# Substitutions in a minibinder against a bacterial nucleotidyltransferase family protein

The target is a bacterial nucleotidyltransferase family protein.

Target sequence: METIHPDWKEFLRLLVEKNVEFLLVGGHAVAIHGYPRFTSDLDCFFGTAQENCEKLNQVLIEFGFGAIEIGKLKSKPQVFMLGREPFRIDLLNDIDGVEFDQAFFNSIFADFGGIQLRVISRDDLMRNKRASGRKKDLADLEELS

Starting binder sequence: MKERIITLFLPDIEYDPEDVKKEILKLIKKYGVKNVTEVKVYKKDGILIIEFYVKNGKIGDLEDFIRLIEEKYQKKLR

Predicted starting complex, target first:
């Protein structure tokens, strides 16, 4: 377990406390599956059901960013980047090659910075990296295979 | 490829949204940023909001540029 930035820990704790359905994805998910790398962003893939977007907005208000119009949260594909130097929090309503409801069902639980949360499964992470197709994504895919 | 919207939220910004938009458009041209079709900048509840409309972009294609914008407008220390 590695120490994580306090802002990330606060945000993740709020997400869990408010029962927001989300998955940790991206570089931190690759690390959790056994392939550590430097990662400057916290990437959260969230479900766009009405009630979940309402819960996410409660977190955003408490975290100091205010609510996002529900229609925007549901309109795919979007990335909502919460700017906090030196690190950023990215909220994604869509990722390549993976549907949220299936990924959430397939997800695993892991401890991230002392917080128990859901992480994208290895197989779904591989599907995401394959579909994204950048050089770094294909390198990640090779490591995960 | 789909059009993607990337929205950057920067708290505690005192800048005028129209001035920020003009500067971002200049930076896009200066750094040769591709695939950005539109930029919208506005404020809500003290948060500066920058929307990038991106054509044929993949996630992370604008990562370096977004970081540049954050460094320019976000002054908080960690």

Every structure and effect on binding described here comes from computation rather than experiment.

## K76R

The binder substitution K76R is predicted to be neutral. Neither lysine nor arginine makes a lasting target contact from this loop position, and the charge is unchanged. Binder R78 loses its contact with target E85 at no apparent cost. The starting design stays.

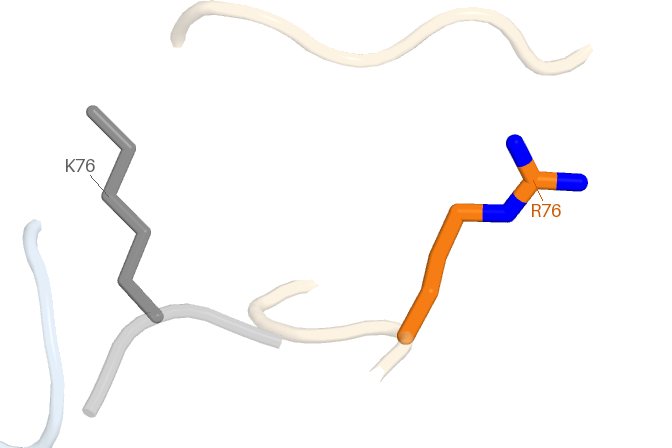
K76R, with the old binder overlaid on the new pose, the old side chain gray and the new one orange; target residues, blue in close-ups, are too distant to appear here. The close-ups each come from a single predicted structure, whose polar contacts are dashed; the text counts only contacts that most of the models share.

## F9L

With F9L, the design is expected to be a stronger binder. In the binder's first strand, leucine nestles against target F65, I68, F80 and L82, as phenylalanine does, and keeps the backbone hydrogen bonds to target M81 and G83. Binder T7 gains contact with target F80, so the smaller, more flexible side chain may let the strand settle more closely. This variant becomes the best design so far.

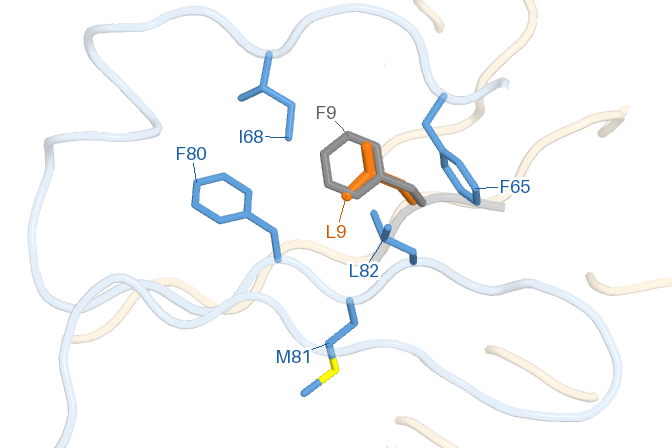
F9L among target F65, I68, F80, M81 and L82.

## I6V

I6V is predicted to be harmless but brings no gain. Valine is a carbon smaller than isoleucine, yet still reaches target M81 from the first strand, which may be why little changes. The binder keeps I6.

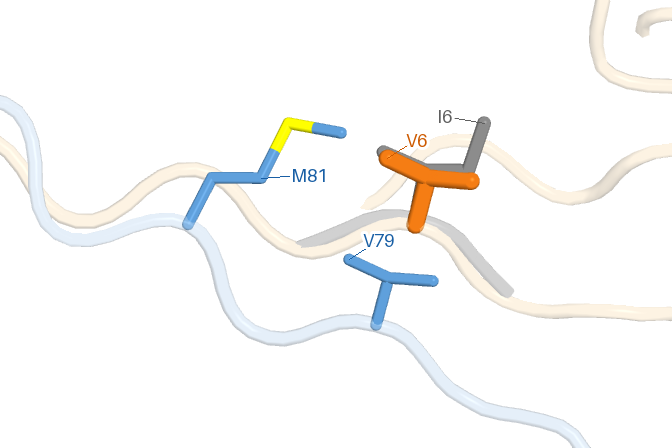
I6V beside target V79 and M81.

## R4M+L10R+I47E+E70D

The predicted effect of R4M+L10R+I47E+E70D is strongly negative. Binder M4 cannot keep arginine's salt bridge to target D96, and R10 loses leucine's contact with target G83. Binder E47 gains a hydrogen bond to the backbone of target G66, but sets a charge against hydrophobic target F65. Binder D70 still pairs with target R88 while sitting near the like charge of E85. The pose also shifts, and no single cause can be isolated. The variant is dropped.

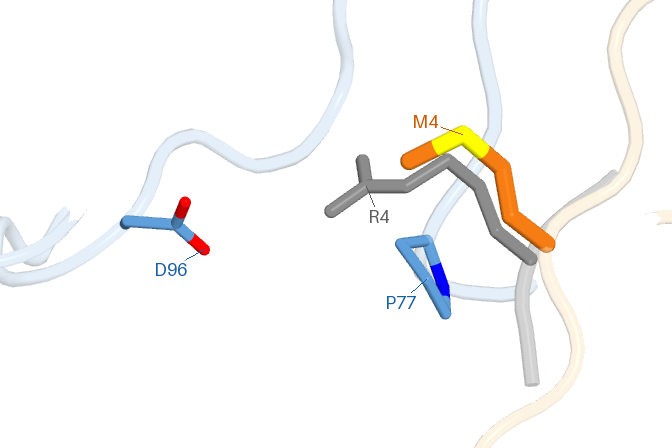
R4M with target P77 and D96.

## I47V+G60T

Together, I47V+G60T are predicted to be neutral. In the third strand, valine preserves isoleucine's hydrophobic contact with target F65. In the second helix, threonine rests against target R134, which glycine only grazes. The added contact brings no net gain, and neither substitution is kept.

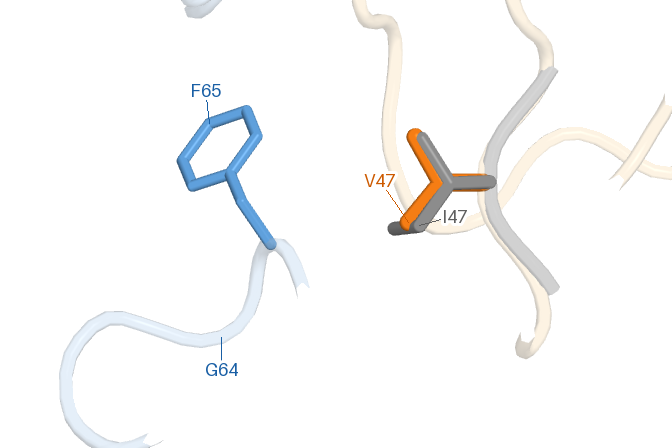
I47V next to target G64 and F65.

## I5V+L9S

The I5V+L9S variant is expected to be a weaker binder. Both first-strand positions retain their backbone hydrogen bonds, and binder V5 still meets target Q78. Binder S9, however, touches target F65 without reaching the I68, F80 and L82 that leucine also covers. A small polar side chain on this hydrophobic patch is the likelier cause. The best design so far is unchanged.

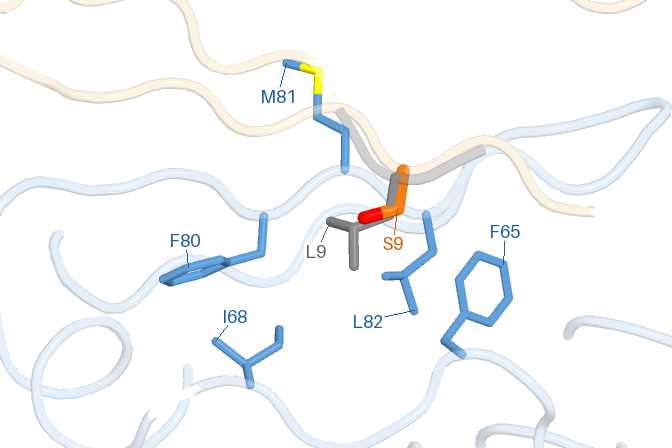
L9S with target F65, I68, F80, M81 and L82.

## R4Q+E51M+R67Y+E70K

R4Q+E51M+R67Y+E70K is predicted to be very harmful. Each substitution removes a salt bridge: binder R4 with target D96, binder E51 with target K72, binder R67 with target D41, and binder E70 with target R88. The new Y67 and K70 both lie against target R88, the lysine bringing a like charge. Lost charge complementarity is a plausible explanation, and the set is discarded.

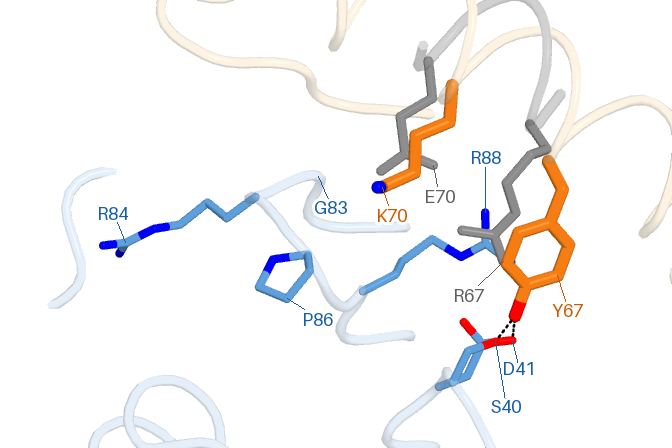
E70K and R67Y with target S40, D41, G83, R84, P86 and R88.

## L68Y+E70Q+Q74Y

For L68Y+E70Q+Q74Y, the predicted effect is positive. In the second helix, binder Q70 replaces the salt bridge to target R88 with a hydrogen bond and leans on target R84. In the following loop, Y74 lies against target G83, R84 and F87, where glutamine only skims the surface. Binder R67 also gains a salt bridge to target E85, while position 68 has no stable contact either way. The tyrosine ring at 74 may help by covering more surface, though its share is not isolated. All three are carried forward.

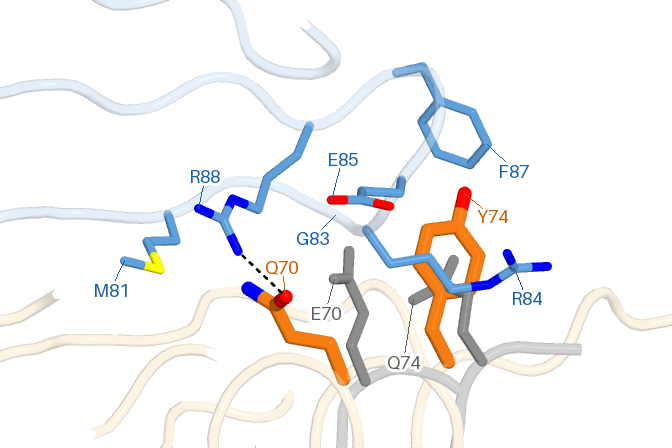
E70Q and Q74Y with target M81, G83, R84, E85, F87 and R88.

## Q70K

On its own, Q70K is predicted to be strongly deleterious. Glutamine's hydrogen bond to target R88 and contact with R84 give way to a positive charge near R88. Other contacts vanish too, including binder Y74 with target F87 and the salt bridge from binder R67 to target E85. Repulsion is the likely reason, consistent with the earlier variant containing K70. Q70 stays.

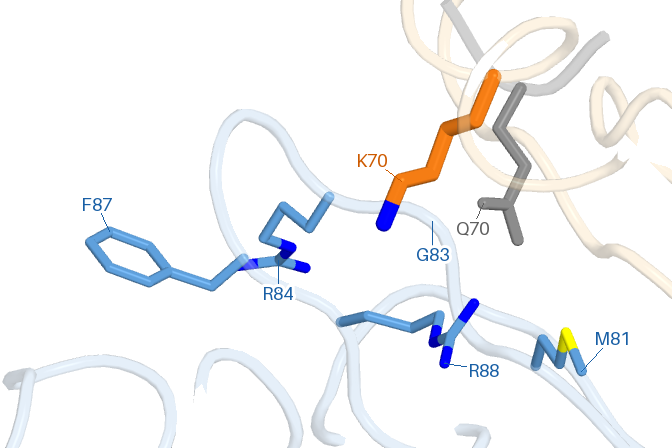
Q70K with target M81, G83, R84, F87 and R88.

## L8G

L8G is expected to give a much weaker binder. Leucine presses against target M81 from the first strand, whereas glycine hardly reaches it. Glycine also makes a backbone more flexible, so it may loosen the strand as well as remove hydrophobic contact. Several other contacts rearrange, with binder T7 losing its hydrogen bond to target Q78. L8 is retained.

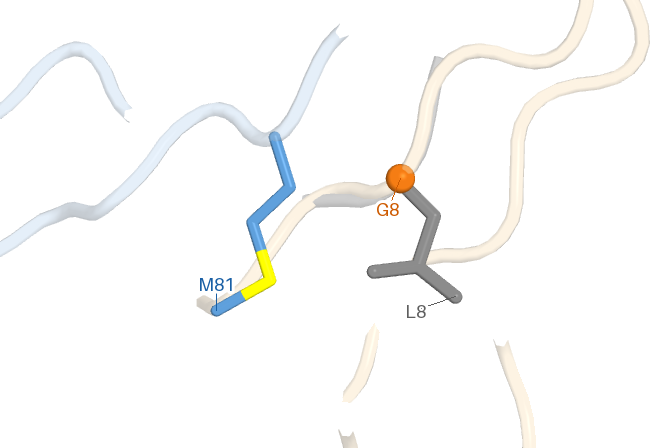
L8G beside target M81.

## I6W+E71W

The pair I6W+E71W has a negative predicted effect. Binder W6 touches the same target V79 and M81 as isoleucine, so its bulk finds no new partner. In the second helix, W71 loses glutamate's contact with target R84, and the salt bridge between binder R67 and target E85 disappears. Either large ring could be a poor fit, and neither is kept.

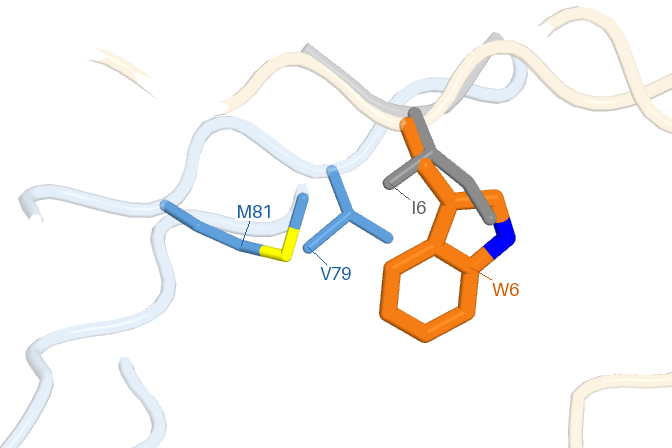
I6W with target V79 and M81.

## Y15H+E23D+G60E+E71K

Y15H+E23D+G60E+E71K is predicted to be beneficial. Binder E60 forms a salt bridge with target R134, which glycine scarcely reaches. At binder position 71, glutamate's contact with target R84 is exchanged for a lysine salt bridge to target E85. Positions 15, in a loop, and 23, in the first helix, have no persistent target contact before or after. The new charge pairs are the likeliest contributors, and the whole set enters the best design so far.

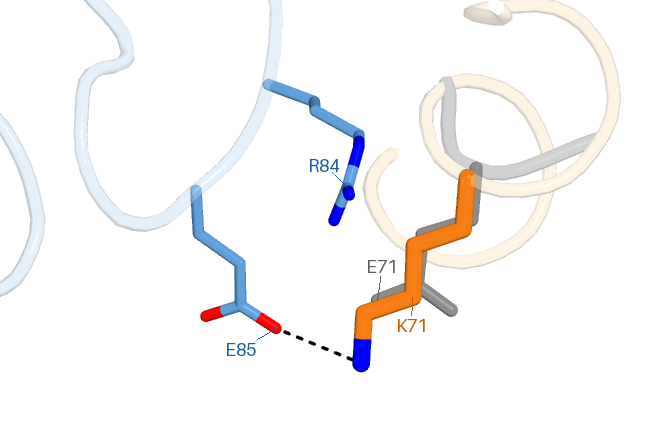
E71K beside target R84 and E85.

## T7L+L9Q+L10Q+I66T

With T7L+L9Q+L10Q+I66T, the design is expected to be a far weaker binder. Binder positions 7 and 9 lose their backbone hydrogen bonds to target V79, M81 and G83. Polar Q9 merely brushes target F65 instead of covering the hydrophobic patch, and position 10 moves from target G83 to F65. In the second helix, T66 gains a hydrogen bond to target R88, but the disrupted strand pairing probably outweighs such gains. The variant is set aside.

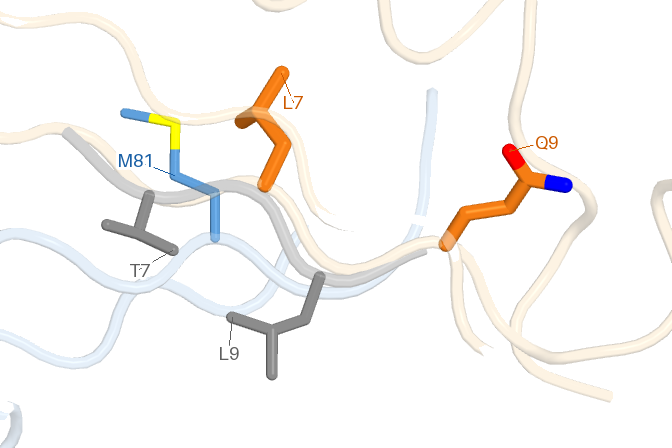
L9Q and T7L near target M81, with the old binder overlaid on the new pose.

## L9I+R67E

L9I+R67E is predicted to be harmful. Binder I9 keeps leucine's hydrophobic partners and backbone hydrogen bonds. The charge reversal at 67 removes a hydrogen bond to target S40 and salt bridges to D41 and E85, leaving glutamate beside negatively charged E85. This points to R67E, although a cost from isoleucine's different branching cannot be excluded. The binder keeps L9 and R67.

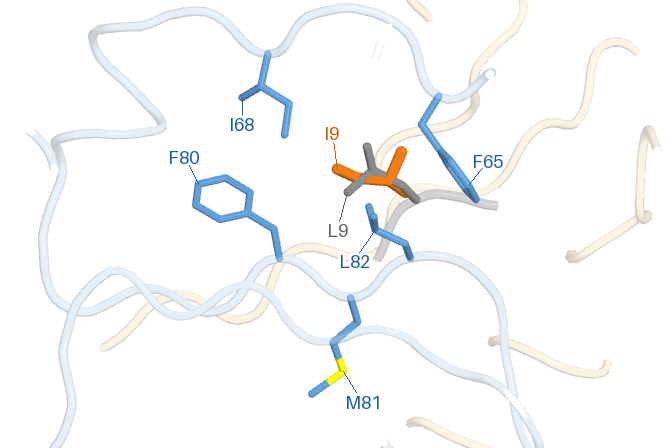
L9I among target F65, I68, F80, M81 and L82.

## E3P+F65L

The predicted effect of the binder substitutions E3P+F65L is positive. In the N-terminal loop, glutamate only grazes target P77, and proline lightly brushes P77, Q78 and V79. Binder position 65 makes no lasting target contact with either side chain, so direct contacts explain little.

The nearby chain does rearrange: binder M1 now meets target P77 and Q78 and makes a backbone hydrogen bond to D96, while binder K2, I5 and T7 give up some contacts. Proline's restricted backbone may favor this arrangement. Both substitutions are carried forward.

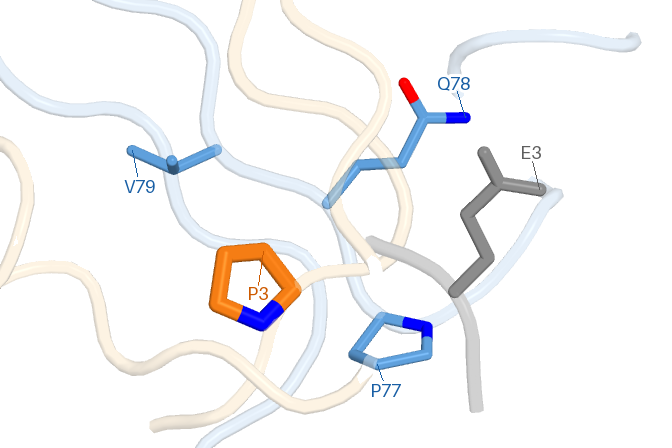
E3P near target P77, Q78 and V79, with the old binder overlaid on the new pose.

## P3H+I47V

P3H+I47V is predicted to be deleterious. Binder H3 only skims target P77, and binder M1 loses its hold on target P77, Q78 and D96, although other contacts return, including the salt bridge from binder R4 to D96. Binder V47 still touches target F65 and was part of a neutral pair earlier, so losing proline is the more probable cause. Neither substitution is adopted.

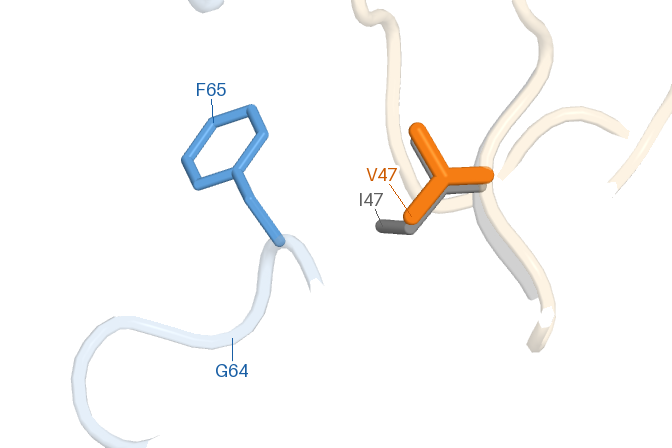
I47V with target G64 and F65.

## I5V+E51Y+I59A

The I5V+E51Y+I59A variant is expected to be a weaker binder. Binder V5 preserves isoleucine's contacts. In the third strand, Y51 touches target K72 but cannot replace glutamate's salt bridge, and in the second helix, A59 loses isoleucine's contact with target V79. Hydrogen bonds from binder Y42 and K44 to the target also disappear. Any of these losses could contribute, and the variant is not kept.

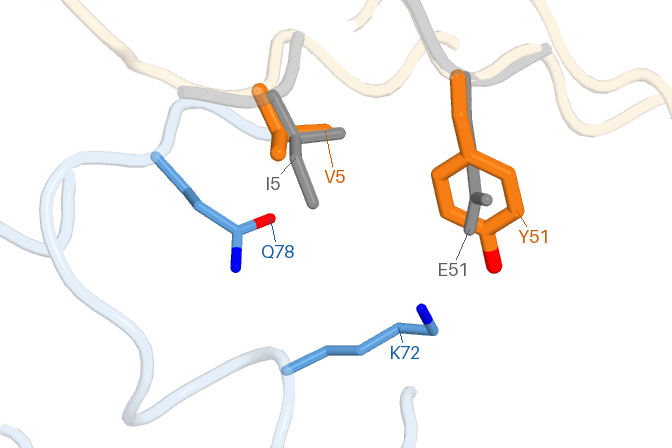
I5V and E51Y with target K72 and Q78.

## What the target wants from a binder

The best design overall carries E3P+F9L+Y15H+E23D+G60E+F65L+L68Y+E70Q+E71K+Q74Y. It is expected to be a much stronger binder than the starting design, and its interface is modelled with confidence.

Final binder sequence: MKPRIITLLLPDIEHDPEDVKKDILKLIKKYGVKNVTEVKVYKKDGILIIEFYVKNGKIEDLEDLIRYIQKKYYKKLR

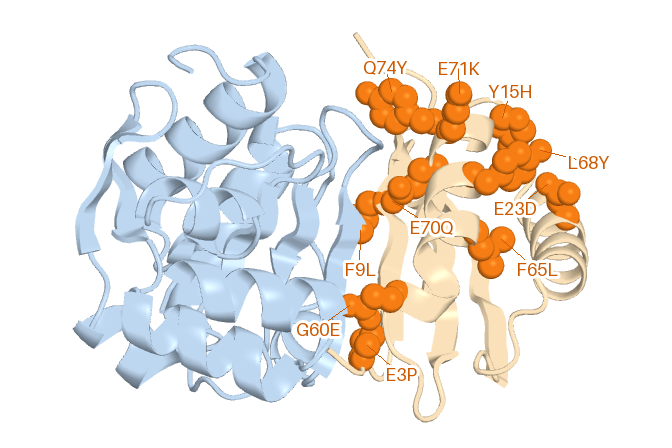
The whole final complex, with the target pale blue, the binder pale orange and side chains that differ from the start as orange spheres.

The predictions favor a binder strand whose positions 5, 7 and 9 pair with the backbone of target V79, M81 and G83. Hydrophobic side chains support that pairing: isoleucine or valine at 6, leucine at 8 against target M81, and leucine rather than phenylalanine at 9 against target F65, I68 and L82. The evidence at these positions is especially direct because each was changed alone.

Around the strand, the predictions favor complementary polar groups: binder E51 with target K72, binder E60 with target R134, binder R67 with target D41 and E85, and a hydrogen-bonding Q70 facing target R88. The favored design also has proline at 3, isoleucine at 59, lysine at 71 and tyrosine at 74. Most of these preferences come from combined substitutions and are less certain.

The clearest things to avoid are glycine at binder position 8 and lysine at 70. Polar side chains at 9, a negative charge at 67, and tryptophans at 6 and 71 together also accompany weaker predicted binding.